Editing a minibinder against bacterial adenine phosphoribosyltransferase

The starting design is a 79-residue helical minibinder that lies against a bacterial adenine phosphoribosyltransferase, an enzyme of purine salvage. The structures and the changes in binding described here all come from computer modelling, and none has been measured.

Target sequence: MKKLEEYVRSIPDFPEEGIIFRDVTSVLQDADGLHLAIDTMQDLVKDLDVDVIAGPESRGFIFGTPIAYNMHKPFVLIRKKGKLPCETVSIDYALEYGTATIEMHKDSIKPGQRVLIVDDLIATGGTTKAMIDLVESLGGKVVGIVVLMELAGLEGRKKIEGYRLDSAIVYPGN

Starting binder sequence: GSGKYTKEEEEKQADFLLSLIREYAKRKGVFVENFKFGVTPEILSNVFYFAYYEYDLTFEELKEIAKEYKKYVKENFEN

In silico complex, binder last:
């Protein structure tokens, strides 16, 4: 049986000589790879007591929904501003050239509920921090974050210091 | 130090690459946060991966960025 990392396609010398681009979409295109990815992420967090699972568009939905289904928990969508119907709450987070806004339904999380955040990737941690802040704005308790891939060289763990992060695949720096 | 470039030179190289990524992302209405990174091949791989998946840059745009980056490095740091 192949290890999870073996399902991630490598493209040598792309976009330039000496760089190896990793294409995570190959995990989705292989039934064994997809199954292993979901099982691995679920297993990493099996010790957590979770009331609600949340994930961001678009790739967070891909991994968060099967996990929520298997754990028999509701799945809450985190989307860009203007994409959800009904009443929402939103968080702006600062960017050098502007702001980005994410939102979720106001009634999706009740105060005190334990929330697991699921995504495909953590890099700098900015988006992850924004999602944590959004969940907490509704009174939710973020009990963990699980991601398929961590780009450790971009130090996202420091941005979310104090929160539990589990990563199925870790790409270190240097 | 023991590397090909000084730390100051690496920071200038990284700042330029990030500015390219931002400019391409801005054309699509995607804003890129400011962050620091090294310029080793492994870290650059992570940065291009991040640009592709989080900022919706296409492979063609990544190739253009990398070409401009390599030209900048050659012209400003390799004489």
């Amino acid at each position: 049986m192949k290890k999870l990392e073996e399902y991630v396609r490598s493209i040598p010398d792309f976009p330039e000589e000496g760089i190896i681009f990793r294409d995570v979409t190959s995990v989705l295109q292989d039934a064994d790879g997809l199954h292993l990815a979901i099982d691995t992420m679920q297993d990493l967090v099996k010790d957590l007591d979770v009331d609600v699972i949340a994930g961001p568009e678009s790739r967070g939905f891909i991994f968060g929904t099967p996990i929520a289904y298997n754990m028999h928990k509701p799945f809450v969508l985190i989307r860009k501003k203007g994409k959800l119907p009904c009443e929402t709450v939103s968080i702006d987070y600062a960017l050098e050239y502007g702001t980005a806004t994410i939102e979720m339904h106001k009634d999706s999380i009740k105060p005190g509920q334990r929330v697991l955040i699921v995504d495909d990737l953590i890099a700098t941690g900015g988006t992850t921090k924004a999602m944590i802040d959004l969940v907490e704005s509704l009174g939710g308790k973020v009990v963990g974050i699980v991601v398929l891939m961590e780009l450790a060289g971009l130090e996202g763990r420091k941005k979310i210091e104090g929160y539990r992060l589990d990563s199925a695949i870790v790409y270190p720096g240097n | 130090g023991s590397g090909k470039y000084t730390k100051e030179e690496e920071e200038k190289q990284a700042d330029f690459l990030l500015s390219l990524i931002r400019e391409y992302a801005k054309r699509k209405g995607v804003f890129v946060e400011n962050f620091k990174f090294g310029v080793t091949p492994e870290i650059l791989s992570n940065v291009f991966y991040f640009a592709y998946y989080e900022y919706d840059l296409t492979f063609e745009e990544l190739k253009e960025i990398a070409k401009e980056y390599k030209k900048y490095v050659k012209e400003n740091f390799e004489n």

The binder's second helix makes most of the contacts, running across the target's strand at Ile20 to Arg22 and reaching Arg59, Leu121 and Leu151. The loop before that helix rests on the target's Thr124 and Leu154, while the third helix covers the target loop from Phe14 to Glu16. Each round edits the running best and is compared with it. Edited residues always belong to the binder.

Round 1 changes Val47 to Ala. The valine sits in the second helix and only grazes the target's Leu154. The substitution is predicted to reduce affinity and is dropped. The variant cannot be placed on the target with any confidence, so there are no new contacts to read. Valine may help hold the binder's own shape, but that is a guess.

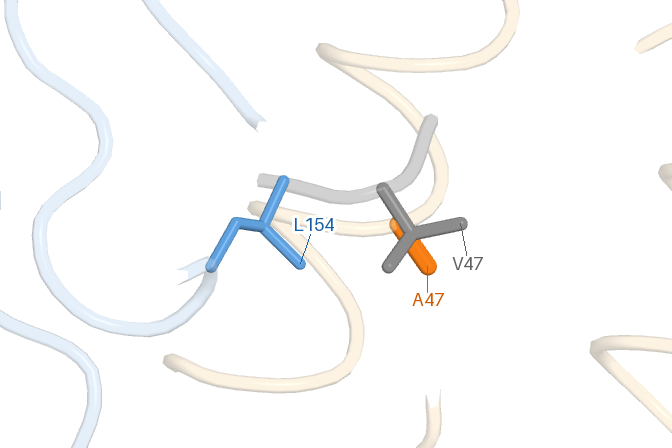
Val47 to Ala beside the target's Leu154, with the old side chain in gray, the new one in orange and target residues in blue. In every panel, a dashed line is a polar contact in that particular model; some don't hold up in repeat predictions, and the text doesn't count them.

Round 2 changes Ile43 to Leu, near the start of the second helix, where isoleucine rests against the target's Gly173. Predicted affinity is essentially unaltered, and isoleucine stays. Leucine lies against the same glycine, and the new contacts made by the binder's Lys63 and Lys70 bring no evident gain. The site seems indifferent to how a nonpolar side chain of this size is branched.

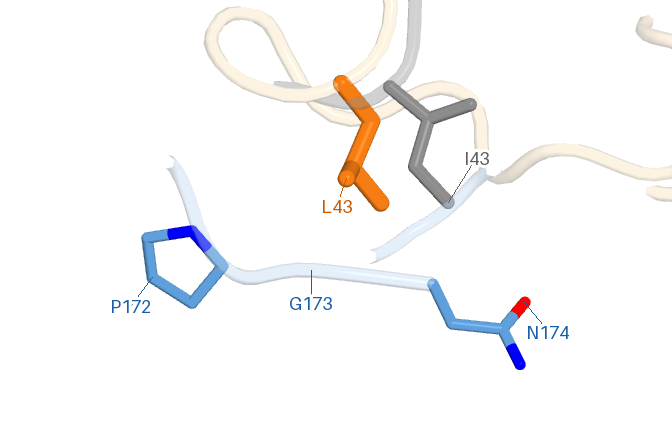
Ile43 to Leu with the target's Pro172, Gly173 and Asn174.

Round 3 changes Asn46 to Gln. This second-helix asparagine hydrogen bonds to the target's Arg22 and touches Leu151. The change is predicted to help binding greatly, and the variant becomes the running best. Glutamine gives up the bond to Arg22, packs against Leu151 and Tyr171, and hydrogen bonds to the backbone of the target's Gly153, Tyr171 and Pro172. The extra methylene probably carries the amide just far enough to reach those backbone groups, where it can both donate and accept hydrogen bonds.

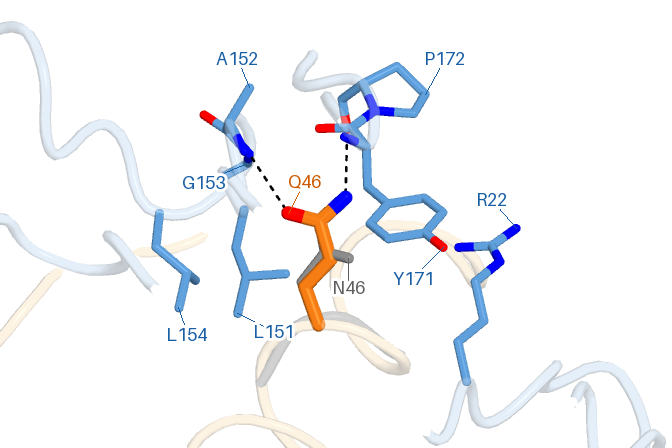
Asn46 to Gln among the target's Arg22, Leu151, Gly153, Tyr171 and Pro172.

Round 4 changes Ile43 to Glu. In the running best, the isoleucine now lies against the target's Gly153. Modelled binding after the edit is weaker, so it is set aside. Glutamate touches and hydrogen bonds to the target's Asn174, while the binder's Glu42 loses a contact with Pro172. Since leucine was tolerated here, the likely cost is trading nonpolar packing for a charge that finds no positive partner.

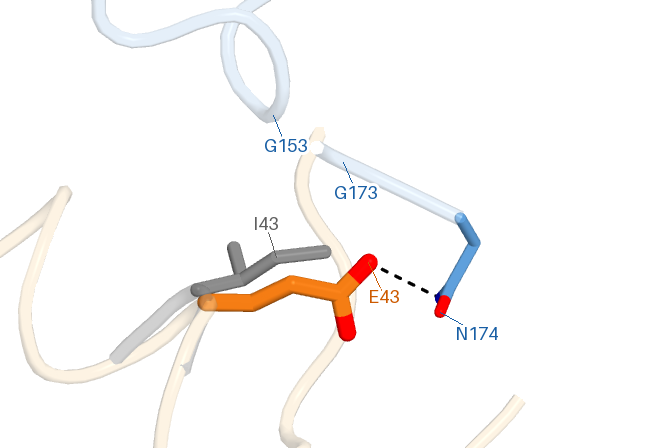
Ile43 to Glu with the target's Gly153, Gly173 and Asn174.

Round 5 combines Ile43 to Glu with Tyr49 to Glu. Ile43 touches the target's Gly153, and Tyr49, in the middle of the second helix, packs against Phe21, Arg22, Val24 and Met149. The predicted grip on the target tightens, and both edits are carried forward. Glu43 rests on Asn174. Glu49 still touches Phe21 and Arg22, and now forms a salt bridge with that arginine and a hydrogen bond to its backbone. Elsewhere, the binder's Glu33 pairs with the target's Lys159. Because Glu43 alone was unfavorable in the same background, the gain most likely comes from Glu49, which offers the arginine a complementary charge.

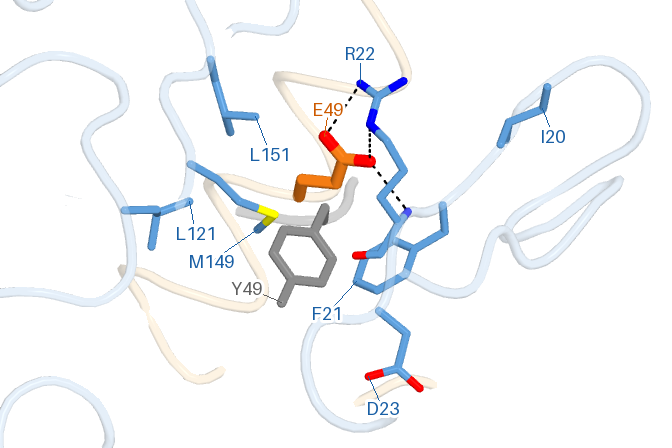
Tyr49 to Glu with the target's Ile20 to Asp23, Leu121, Met149 and Leu151.

Round 6 changes Phe37 to Glu, in the loop before the second helix, where the ring just brushes the target's Leu154. Placed in the running best, the edit shifts predicted binding sharply for the worse and is discarded. Glutamate makes no lasting contact with the target. The binder's Phe35 leaves Thr124, Glu42 loses its salt bridge to Arg22, and Glu43 comes close to the like charge of the target's Glu155. Such scattered effects suggest that Phe37 braces the loop and so helps set the whole pose.

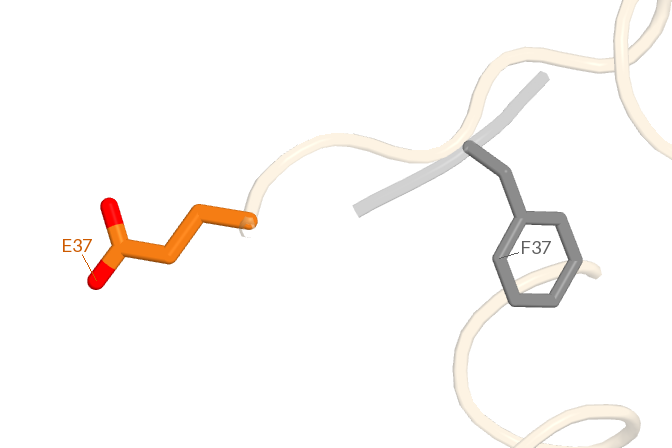
Phe37 to Glu, with the old binder laid onto the new pose and no target residue near enough to draw.

Round 7 pairs Tyr53 to Gly with Phe59 to Glu. Tyr53, in the second helix, packs against the target's Phe21, Val24, Arg59 and Leu121 and hydrogen bonds to the backbone of Arg22 and Val24. Phe59, in the third helix, covers Ile11, Phe14 and Phe21. The double substitution is predicted to reduce affinity, and neither edit is kept. Gly53 is left with a glancing contact to Arg59, and Glu59 touches only Phe14. Losing the deeply engaged tyrosine is a plausible cause, especially as glycine tends to destabilize helices, but the two effects cannot be separated.

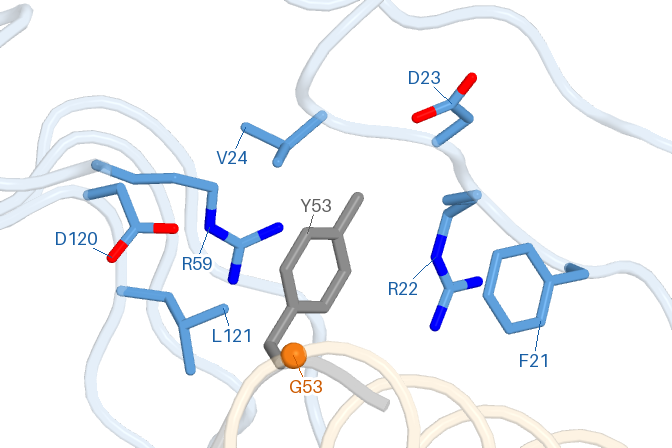
Tyr53 to Gly with the target's Phe21 to Val24, Arg59, Asp120 and Leu121.

Round 8 changes Phe50 to Leu. This second-helix ring sits against the target's Ala123, Thr124 and Leu154. Predicted affinity improves, and Leu50 joins the running best. Leucine keeps Ala123 and Leu154, lets go of Thr124 and adds nothing new, so the contacts alone do not explain the gain. Perhaps the smaller side chain fits this nonpolar patch with less crowding.

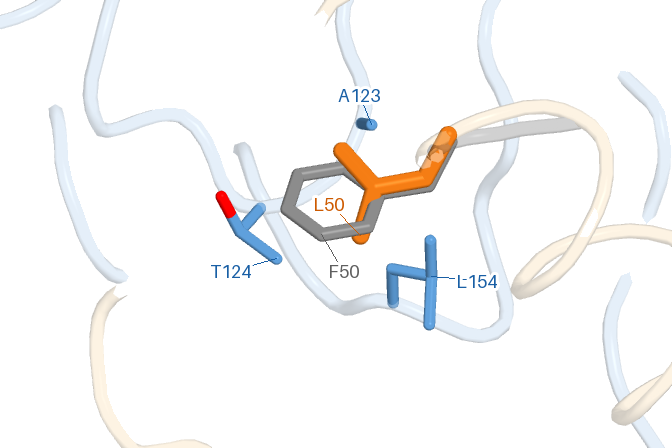
Phe50 to Leu with the target's Ala123, Thr124 and Leu154.

Round 9 changes Tyr52 to Phe, at a second-helix position that leans on the target's Phe21. The change is predicted to be neutral for binding, and tyrosine is retained. Phenylalanine makes the same contact, and the binder's Glu54 picks up a touch on Leu121. The hydroxyl had no bond to the target, which probably explains why it is not missed.

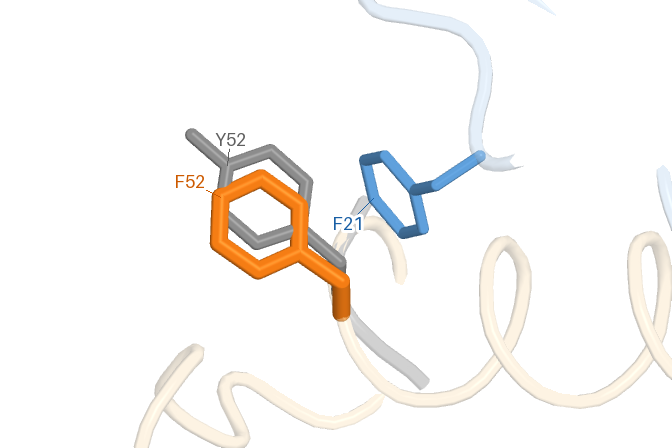
Tyr52 to Phe beside the target's Phe21.

Round 10 changes Gln46 to Asn and Glu49 to Tyr, restoring the starting residues at both positions. Gln46 is bonded to the target backbone at Gly153, Tyr171 and Pro172, and Glu49 is paired with Arg22. Computed binding after these edits is much weaker, and the running best stands. Asn46 returns to Arg22 and Leu151, while Tyr49 packs against Arg22, Val24, Leu121 and Met149. The loss cannot be divided between them, but it agrees with rounds 3 and 5: the tyrosine's broader packing apparently does not make up for the lost backbone bonds and salt bridge.

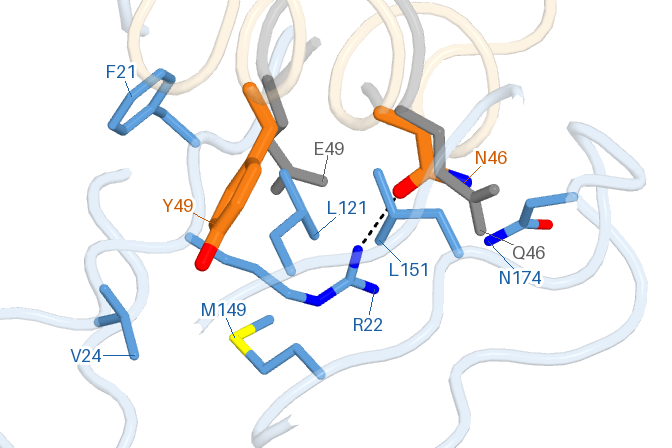
Gln46 to Asn and Glu49 to Tyr with the target's Phe21, Arg22, Val24, Leu121, Met149, Leu151 and Asn174.

Round 11 pairs Asp56 to Leu with Phe59 to Leu. Asp56, in the loop between the second and third helices, forms a salt bridge with the target's Lys80, and Phe59 covers Ile11, Phe14 and Phe21. The modelled grip loosens, so both edits are dropped. Leu56 hardly reaches the lysine, and Leu59 keeps only Phe14. The lost charge pair, the thinner packing or both could be responsible.

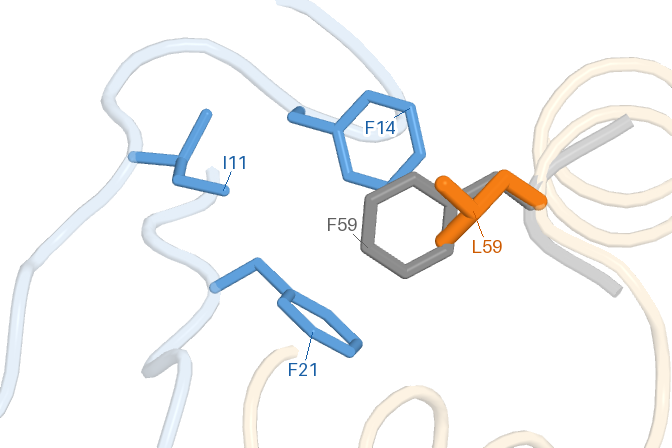
Phe59 to Leu with the target's Ile11, Phe14 and Phe21.

Round 12 changes Phe59 to Trp, at that same patch formed by the target's Ile11, Phe14 and Phe21. The edit leaves predicted binding about where it was, and phenylalanine stays. Tryptophan touches the same residues, so the patch seems to have room for a larger ring without rewarding it.

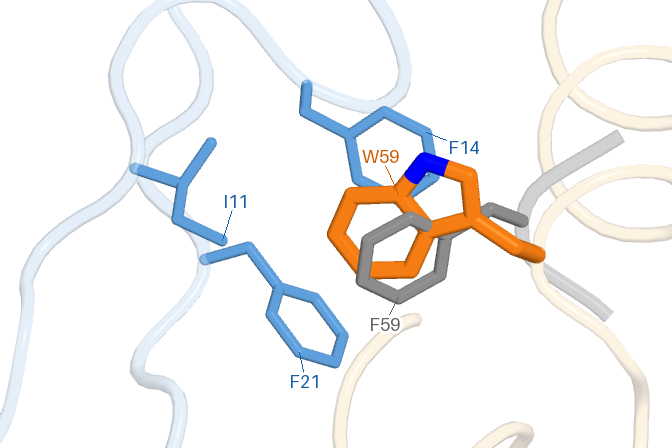
Phe59 to Trp with the target's Ile11, Phe14 and Phe21.

Round 13 changes Glu49 to Asn. The glutamate touches the target's Phe21 and engages both the charge and the backbone of Arg22. The substitution is predicted to lower affinity, and Glu49 is kept. Asparagine still packs against both residues and hydrogen bonds to the backbone of Ile20 and Arg22, but it cannot form the salt bridge. With both tyrosine and asparagine falling short, the negative charge looks like what matters here, though length may also contribute.

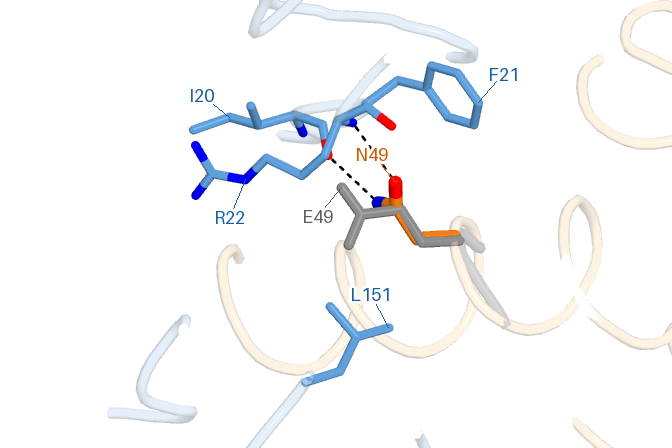
Glu49 to Asn with the target's Ile20, Phe21, Arg22 and Leu151.

Round 14 changes Tyr52 to His, again at the contact with the target's Phe21. Affinity is predicted to be much the same, and the edit is not adopted. Histidine packs on Phe21 too, with small rearrangements around the binder's Glu54, Phe59 and Leu62. Any of the rings tried here appears to serve.

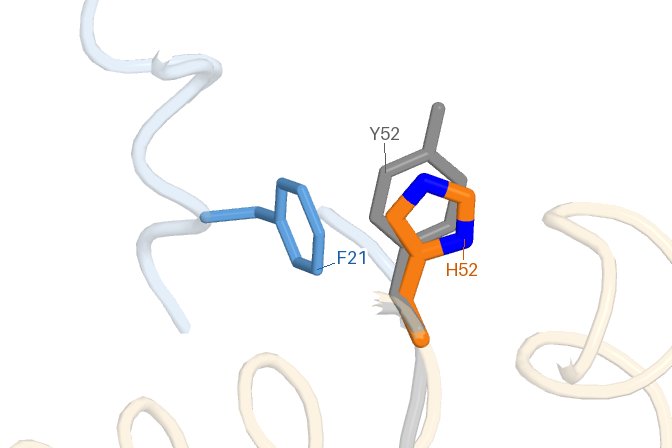
Tyr52 to His beside the target's Phe21.

Round 15 changes Lys70 to Asn, in the third helix, where lysine lies against the target's Glu16. In the model the change is neutral for binding, and lysine remains. Asparagine hydrogen bonds to the same glutamate. This contact is at the rim of the interface, where competition from water probably makes such a bond worth little.

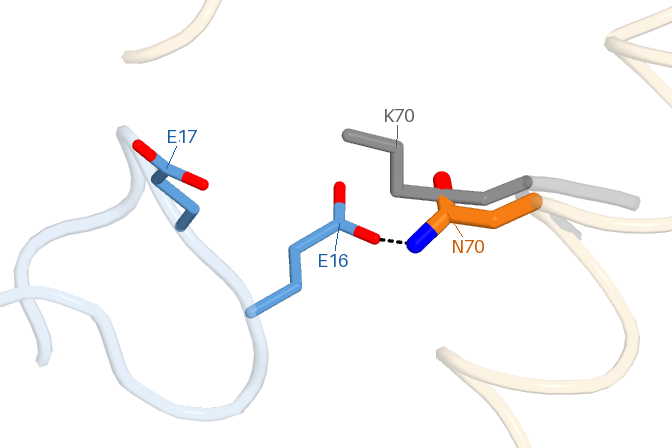
Lys70 to Asn with the target's Glu16 and Glu17.

Round 16 pairs Phe59 to Ser with Lys63 to Arg, both in the third helix. Phe59 covers the target's Ile11, Phe14 and Phe21, and Lys63 lies along Phe14. Predicted binding after the edits is about the same, so the running best is unchanged. Ser59 and Arg63 each touch only Phe14, and the contacts do not explain why losing the ring costs so little. Either arginine compensates or Phe59 contributes less than its packing suggests. The latter would point to Tyr53 and Asp56 as the more costly losses in rounds 7 and 11.

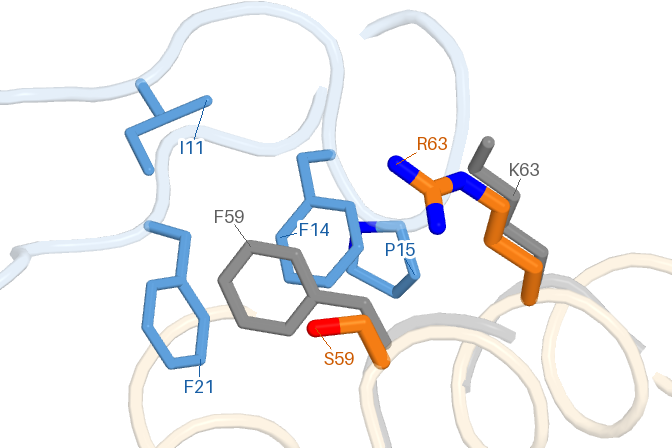
Phe59 to Ser and Lys63 to Arg with the target's Ile11, Phe14, Pro15 and Phe21.

The best design overall is the one from round 8, carrying Ile43 to Glu, Asn46 to Gln, Tyr49 to Glu and Phe50 to Leu. It is predicted to bind far better than the starting design, and its interface is modelled with confidence.

Final binder sequence: GSGKYTKEEEEKQADFLLSLIREYAKRKGVFVENFKFGVTPEELSQVFELAYYEYDLTFEELKEIAKEYKKYVKENFEN

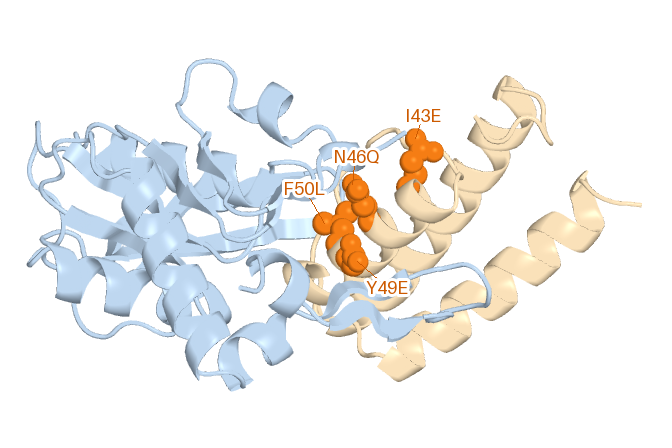
The final complex, with the target in pale blue, the binder in pale orange and the side chains that differ from the start as orange spheres.

For this target, the predictions favor an interface carried by the binder's second helix. Position 46 wants glutamine, long enough to bond to the target backbone at Gly153, Tyr171 and Pro172. Position 49 wants glutamate facing the target's Arg22, and position 50 does better with leucine than phenylalanine against Ala123 and Leu154. The binder's Tyr53 and Asp56 are worth keeping for their contacts around Val24 and Lys80, although neither was tested alone. Position 52 accepts different rings, 70 takes lysine or asparagine, and 59 accepts tryptophan or, alongside Arg63, even serine.

The predictions argue against shortening Gln46, removing the charge at 49, trimming Val47 to alanine or putting glutamate in place of Phe37, even though those last two residues scarcely meet the target. Glu43 is present in the best design but was unfavorable on its own, so a nonpolar residue there may be the better choice.